Binder mutations against a peptidase C39 domain

The target was a peptidase C39 domain-containing protein from Sphingobacteriaceae.

Target sequence: MRIKHVCQPDDTGCGIACLAMILNLTYNQVKDWMIKNKFLKPGTNDFGTTFQDLYKVLAEHRIKIVRKRKFKQWRNIPAKVAIVSTNYNASGCWHWVVFIRDIEGCFIYDPGKRRKKIRDFRGKVSGQFIEVIL

Starting minibinder sequence: QRRRLVVKVKDEATLRRRLTGPQREVFDEFLARRRAGEITVETPDDYEHQLERLAIEQARRSGRSASSGGGPPPDVDYSEVVVQ

Backbone model:
Amino acid sequence: MRIKHVCQPDDTGCGIACLAMILNLTYNQVKDWMIKNKFLKPGTNDFGTTFQDLYKVLAEHRIKIVRKRKFKQWRNIPAKVAIVSTNYNASGCWHWVVFIRDIEGCFIYDPGKRRKKIRDFRGKVSGQFIEVIL
Amino acid sequence: QRRRLVVKVKDEATLRRRLTGPQREVFDEFLARRRAGEITVETPDDYEHQLERLAIEQARRSGRSASSGGGPPPDVDYSEVVVQ
């Protein structure tokens, strides 16, 4: 199964977009499901998600994961597919991206970028990741 | 046996000392709300979730665009704190 890049139409929607990539659903399908299931409130652009939100949504869709672990180097992330917390700001908040390792190497799909595969990790900070087992 | 360079903290006072700036403000609000009975933490998952939610809320209240999550820095292991 090939994971397709999903952009985030909402400024705070990177978690929704990452879930959409993993679940092979549209951004709006995941967003609507999460509102219906009370992970998100309707009518606001306040869609930040926690690690627990991601765990629960993935579990509800029968996706196996390994709960968050830390990494230092992107190339050494021990996963074929992962949701990664990165770009930590001064408030201690972060951005979600999807990391994929295939036969040609590893790359990310960043919901905040129009570019599909990003293979250049120079300048990117270390963080935490959820391994996704597909 | 883990060989990562991660600082493991065993109590909330030690965790607080490892936090700076807005991260400590989130943690202090969490502690204050828990003492006041406004937040009840029953599980380690509740602990982590509540801290991450407060970081998102504080970012929103300060007029910054909320990102997807927040919490203690990734090089601090506070897993033993949440079971106490």
């Amino acid at each position: 199964m090939r994971i397709k890049h999903v952009c985030q139409p909402d400024d705070t929607g990177c978690g929704i977009a990452c879930l959409a990539m993993i679940l092979n659903l549209t951004y709006n399908q995941v967003k609507d499901w999460m509102i219906k299931n009370k992970f998100l409130k309707p009518g606001t652009n306040d869609f930040g998600t926690t690690f627990q939100d991601l765990y629960k949504v993935l579990a509800e869709h029968r996706i196996k994961i390994v709960r968050k672990r830390k990494f230092k180097q992107w190339r050494n992330i021990p996963a074929k597919v992962a949701i990664v917390s990165t770009n930590y700001n001064a408030s201690g908040c972060w951005h979600w991206v999807v990391f994929i390792r295939d036969i040609e190497g590893c790359f990310i799909y960043d919901p905040g970028k129009r570019r599909k595969k990003i293979r250049d990790f120079r300048g990117k900070v270390s963080g935490q990741f959820i391994e996704v087992i597909l | 046996q883990r060989r990562r360079l991660v600082v493991k903290v065993k109590d909330e006072a030690t965790l607080r000392r490892r936090l700076t700036g807005p991260q400590r403000e989130v943690f202090d609000e969490f502690l204050a709300r828990r003492r006041a009975g406004e937040i009840t933490v029953e599980t380690p998952d509740d602990y982590e979730h509540q801290l991450e939610r407060l970081a998102i809320e504080q970012a929103r209240r300060s007029g910054r665009s909320a990102s997807s999550g927040g919490g203690p820095p990734p090089d601090v292991d506070y897993s033993e704190v949440v079971v106490q």

All structures and binding outcomes here were computed, and experiments might show otherwise.

1. The predicted verdict on E52I with A66L was greatly reduced binding. In the starting design, Glu52 of the binder's third helix lay against target Thr50 and Trp94 and hydrogen-bonded to the backbone of Phe51, while loop residue Ala66 only grazed the target. The variant could not be placed reliably, so its contacts were unknown. Isoleucine cannot make that side-chain hydrogen bond, a possible cause, but the two mutations were not separated.

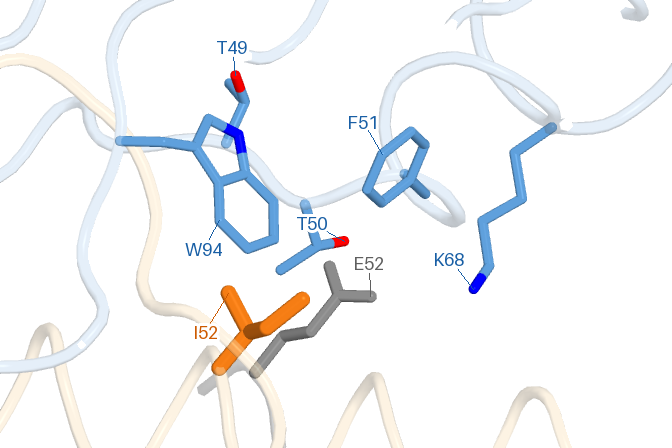
E52I near target Thr50, Phe51 and Trp94, with the old side chain gray, the new one orange and target residues blue. Each close-up shows one of several predicted models, with close polar atoms joined by dashes; the text counts only contacts that most of the models share.

2. Against the starting design, S68G with P72L was predicted to give a better binder. Ser68, in the binder's strand, had paired backbones with target Thr49 and Trp94 and rested against Trp96. Glycine kept the pairing and added backbone hydrogen bonds to Thr49 and Trp96, perhaps because a strand without that side chain could settle more closely. Loop residue Leu72 brushed Trp94, where proline had made no lasting contact. The credit could not be divided, and both mutations entered the current lead.

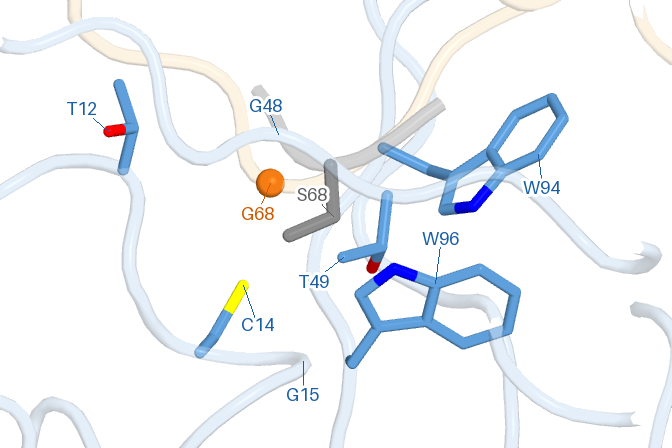
S68G among target Thr49, Trp94 and Trp96.

3. The R53E and L72Y variant was expected to bind far less avidly than the current lead. Arg53, in the third helix, had formed a salt bridge with target Asp53 and a hydrogen bond to the Gly48 backbone. Glutamate lost both, lying against Thr50 with its negative charge near the aspartate. Binder Tyr72 only skimmed target Tyr88. Repulsion was the likelier explanation, although the tyrosine may have contributed.

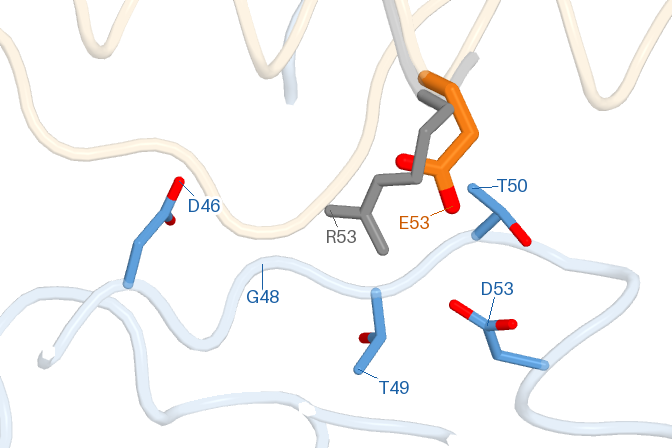
R53E beside target Gly48, Thr50 and Asp53.

4. Upon E52D, the modelled complex formed about as readily, and the current lead was kept. The shorter helix residue still met target Thr50 but lost Trp94 and Phe51, including the backbone hydrogen bond. Binder Glu48 gained a hydrogen bond to target Gln52 as binder Asp45 lost one. Glutamate's full reach thus seemed dispensable, at least with the negative charge preserved.

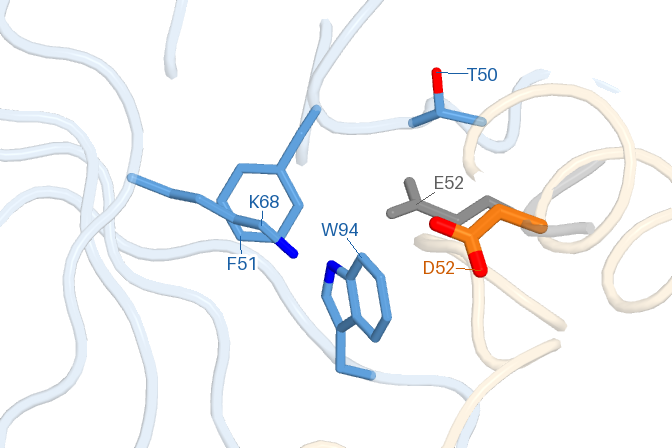
E52D near target Thr50, Phe51 and Trp94.

5. For G70A, the predicted verdict was improved binding. Gly70, in the binder's strand, had made only glancing contact with target Gly92, Cys93 and Trp94. Alanine settled against Cys93, although binder Gly68 gave up its extra hydrogen bond to Thr49. A methyl group probably suited the fairly nonpolar cysteine, and alanine also makes a backbone less flexible. This variant became the current lead.

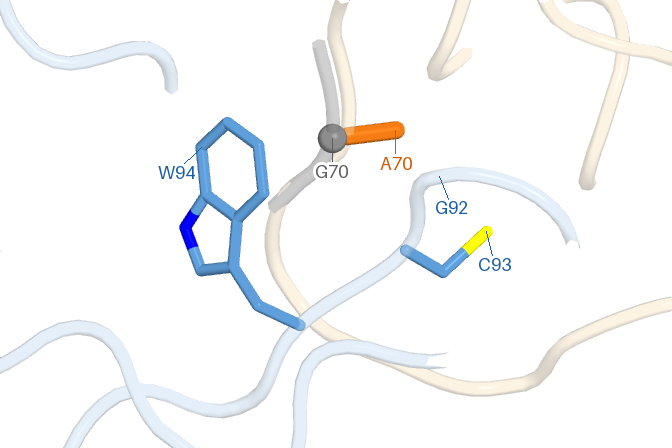
G70A alongside target Gly92, Cys93 and Trp94.

6. Against the current lead, P22L with D45W was predicted to leave a poorer binder. Leucine at position 22, in the second helix, touched target Ser91 as proline had. In the third helix, Asp45 had hydrogen-bonded to target Gln52 and formed a salt bridge with Arg67; tryptophan instead lay against Gln52, Tyr55 and Arg67. The broader surface may not have repaid the lost polar bonds, though a cost from the leucine could not be excluded.

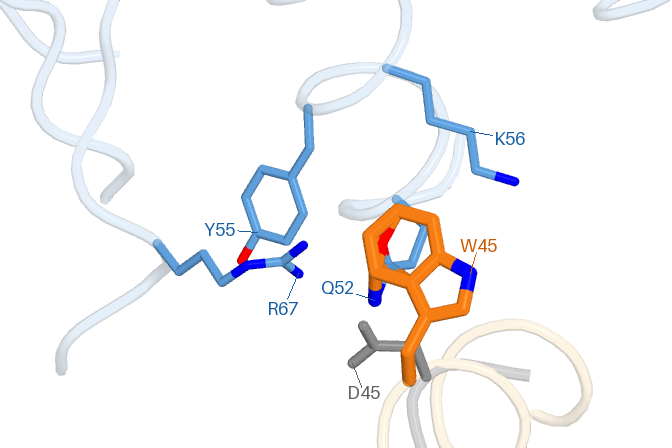
D45W near target Gln52, Tyr55 and Arg67.

7. The A66I variant was expected to bind much as the current lead did, and was not carried forward. Both alanine and isoleucine in this binder loop only grazed target Asp11 and Thr12. The added hydrophobic bulk apparently found nothing to fill beside these polar residues.

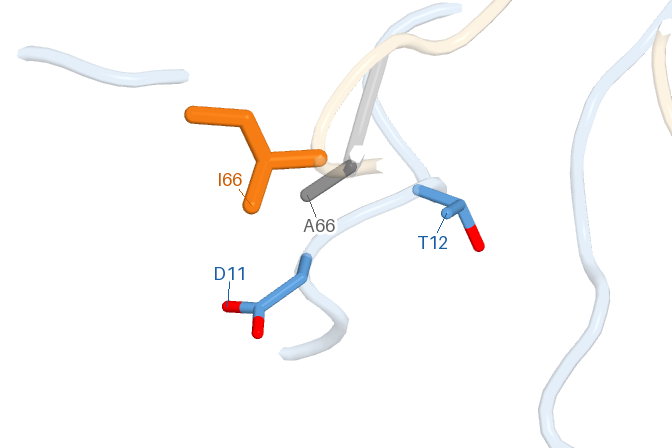
A66I beside target Asp11 and Thr12.

8. Upon E52T, the modelled complex formed far less readily. Threonine in the binder's third helix scarcely reached target Thr50, and lost glutamate's contact with Trp94 and its hydrogen bond to Phe51. New contacts elsewhere did not compensate. Because aspartate had shed the Trp94 and Phe51 contacts harmlessly, the likelier causes were the missing charge, the weaker Thr50 contact, or a beta-branched residue sitting poorly in a helix. Isoleucine in the first variant had also been uncharged and beta-branched.

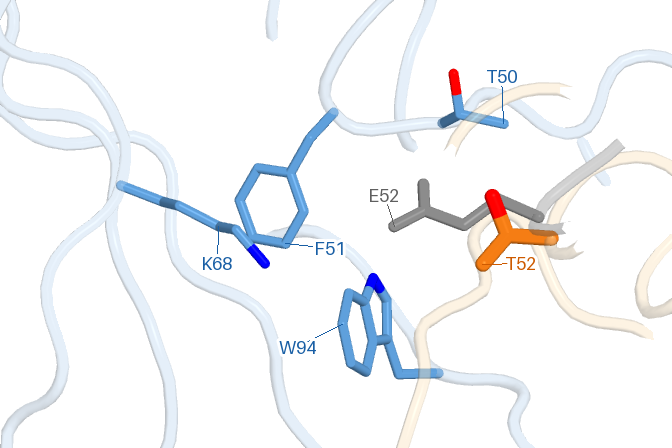
E52T near target Thr50, Phe51 and Trp94.

9. The predicted verdict on G68S with G71N was sharply reduced binding. Serine, restored to the binder's strand, bonded to target Trp94 and lay against Trp96, but glycine's backbone hydrogen bonds to Thr49 and Trp96 disappeared. In the following loop, Asn71 met Trp94 and hydrogen-bonded to target Gln128, giving up glycine's backbone pairing with Gly92. Binder Gly69 also came unpaired from Trp94. The new side-chain contacts seemed a poor exchange for the backbone bonds, though this variant alone could not apportion the loss.

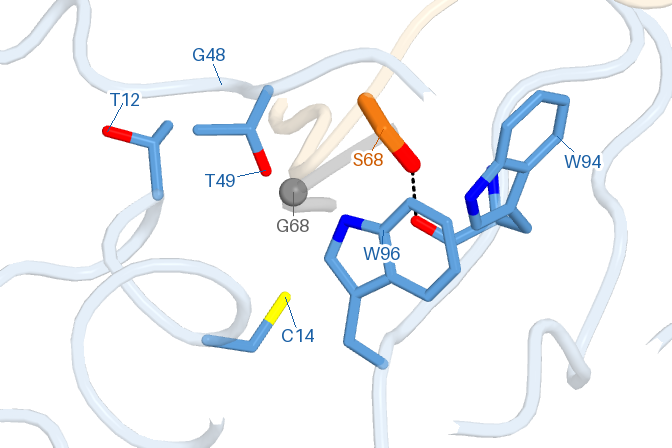
G68S among target Thr49, Trp94 and Trp96.

10. Against the current lead, E48T was predicted to yield a weaker binder. Glu48, in the third helix, had formed a salt bridge with target Lys68, which the short, neutral threonine hardly reached. Binder Glu52 took up a salt bridge with that lysine, apparently without making good the loss. The lysine seemed best served by an acid at position 48.

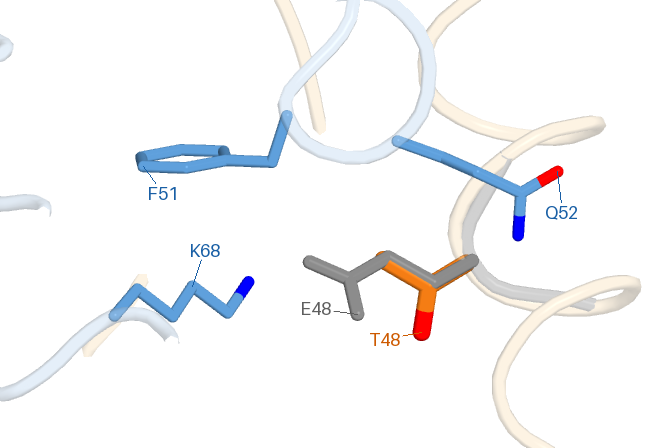
E48T near target Gln52 and Lys68.

11. The K8D variant was expected to bind about as avidly as the current lead, which was retained. Neither lysine nor aspartate in this binder loop made lasting contact with the target, which probably explained why reversing the charge mattered so little.

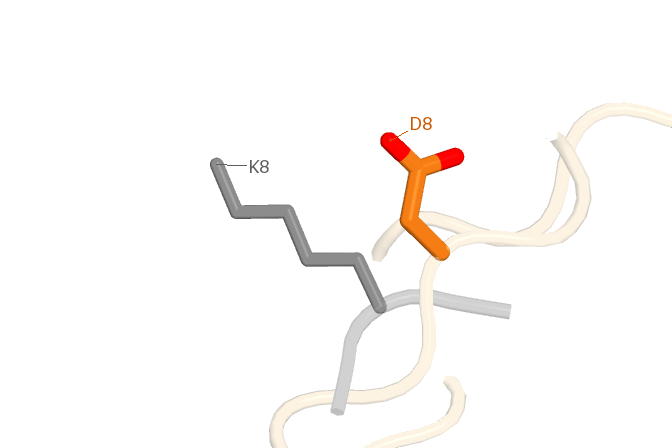
K8D, with no target residue close enough to be drawn.

12. Upon V82H, the modelled complex formed about as readily, and the mutation was not kept. This loop position near the binder's C-terminus had no persistent target contact as either valine or histidine, so the more polar ring presumably had nothing to recognize.

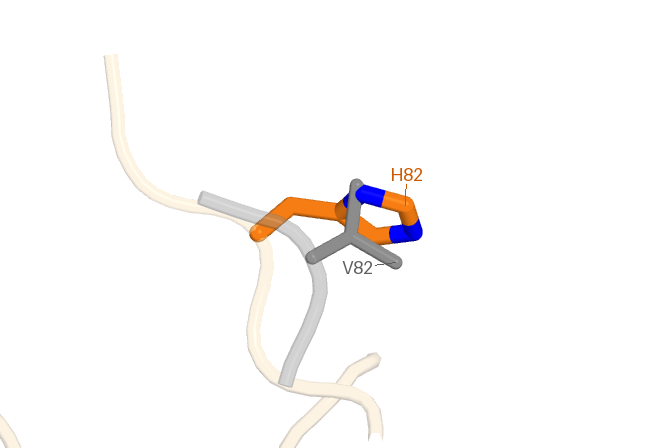
V82H, with no target residue near enough to appear.

13. For R53K, the predicted verdict was essentially unchanged binding, and arginine stayed. Lysine in the third helix rested against target Thr50, without arginine's salt bridge to Asp53 or hydrogen bond to Gly48. Those particular bonds therefore seemed inessential. Read with the third variant, this suggested that charge near the target's aspartate mattered more than exact geometry.

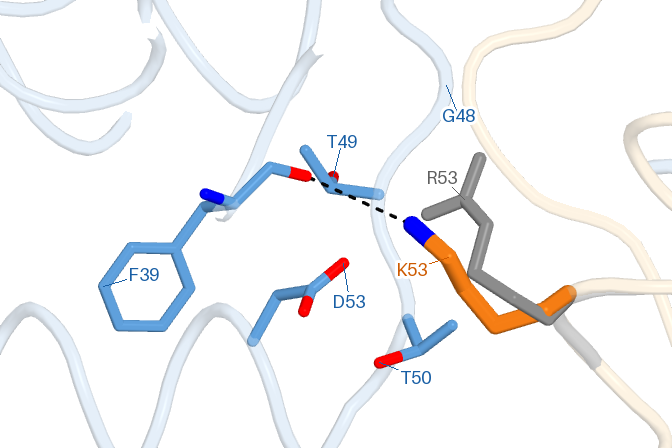
R53K beside target Gly48, Thr50 and Asp53.

14. Against the current lead, G71N alone was predicted to give a much poorer binder. Asparagine, just past the binder's strand, lost glycine's backbone pairing with target Gly92 and only brushed Ser91 and Gly92. Binder Gln23 also left Gly92, and binder Gly68 lost its bonds to Thr49 and Trp96. A side chain here seemed to unseat the strand, and this mutation by itself could account for a loss like that of the ninth variant.

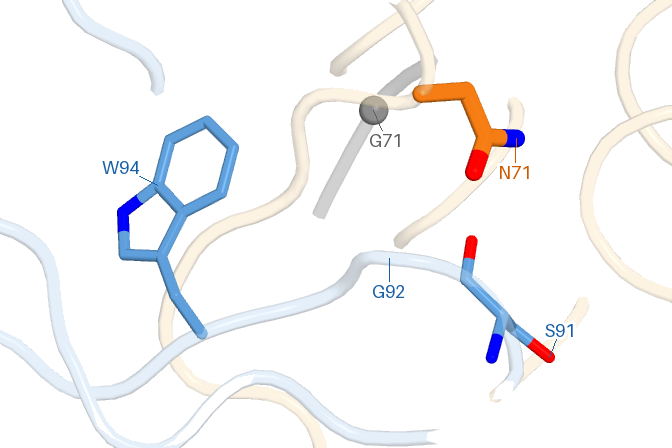
G71N near target Ser91, Gly92 and Trp94.

15. The G69E variant was expected to bind far less avidly than the current lead. Gly69, within the binder's strand, had paired with the backbone of target Trp94. Glutamate lay against that tryptophan without pairing, the binder shifted on the target, and neighbouring Gly68 lost its bonds to Thr49 and Trp96. There was probably too little room for a long, charged side chain.

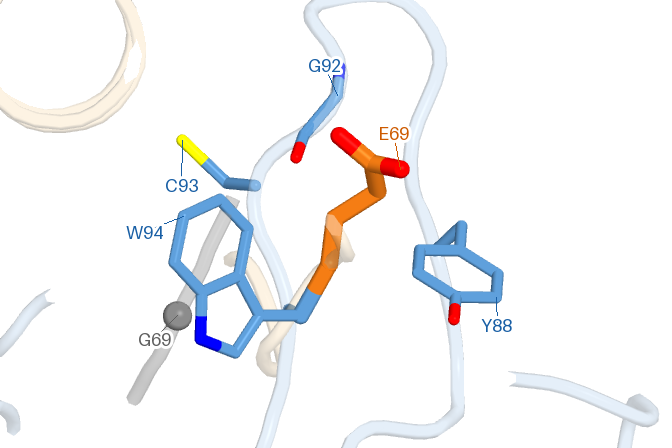
G69E near target Gly92, Cys93 and Trp94, with the old binder laid onto the new pose.

16. Upon P22N, the modelled complex formed about as readily, and proline was retained. Asparagine in the second helix touched target Ser91 just as proline had, and binder Val6 gained a contact with target Lys70. Leucine had also kept the Ser91 contact, suggesting that it required no particular side chain.

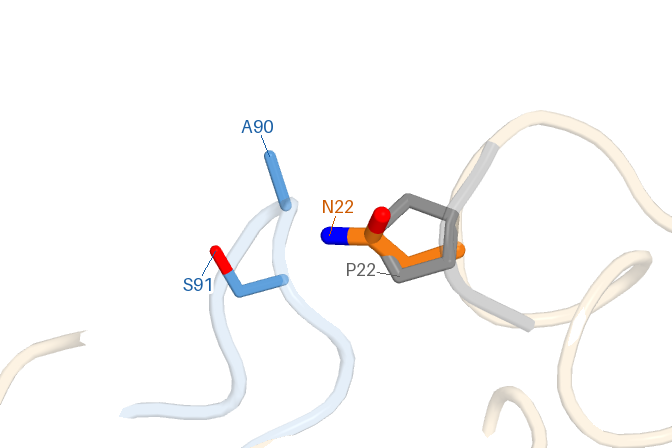
P22N beside target Ala90 and Ser91.

The best design overall was the fifth variant, carrying S68G, G70A and P72L. It was predicted to bind far better than the starting design, with a confidently modelled interface.

Final sequence: QRRRLVVKVKDEATLRRRLTGPQREVFDEFLARRRAGEITVETPDDYEHQLERLAIEQARRSGRSASGGAGLPPDVDYSEVVVQ

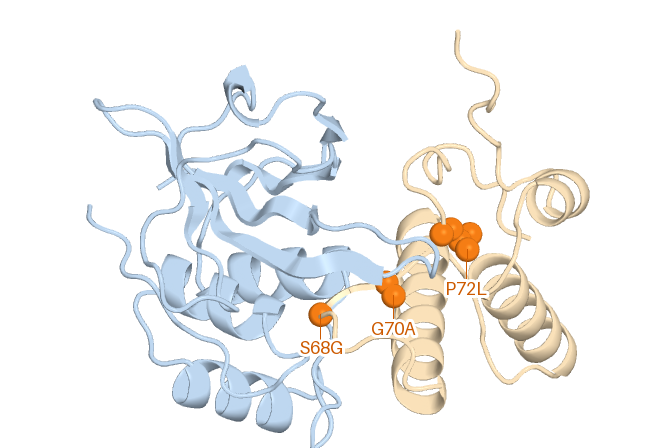
The final complex, with the target pale blue, the binder pale orange and side chains that differ from the start as orange spheres.

The predictions favored a binder that presented a slim strand to the target's backbone. Binder Gly68, Gly69 and Gly71 carried the hydrogen bonds to target Thr49, Trp94, Trp96 and Gly92, while Ala70 supplied a methyl group against Cys93. Glutamate at 69 and asparagine at 71 were the substitutions to avoid. Glycine also appeared preferable at 68, although it was never changed alone.

Along the third helix, the predictions favored complementary charges: an acid at binder position 48 for target Lys68, glutamate or aspartate at 52 beside Thr50, probably aspartate at 45 for Gln52 and Arg67, and arginine or lysine at 53 near the target's Asp53. Threonine at 48 or 52 was disfavored, as probably were isoleucine at 52, tryptophan at 45 and an acid at 53. Binder His49, Ile56 and Arg60 also lined the interface but went untested, and single mutations at 8, 22, 66 and 82 made little predicted difference.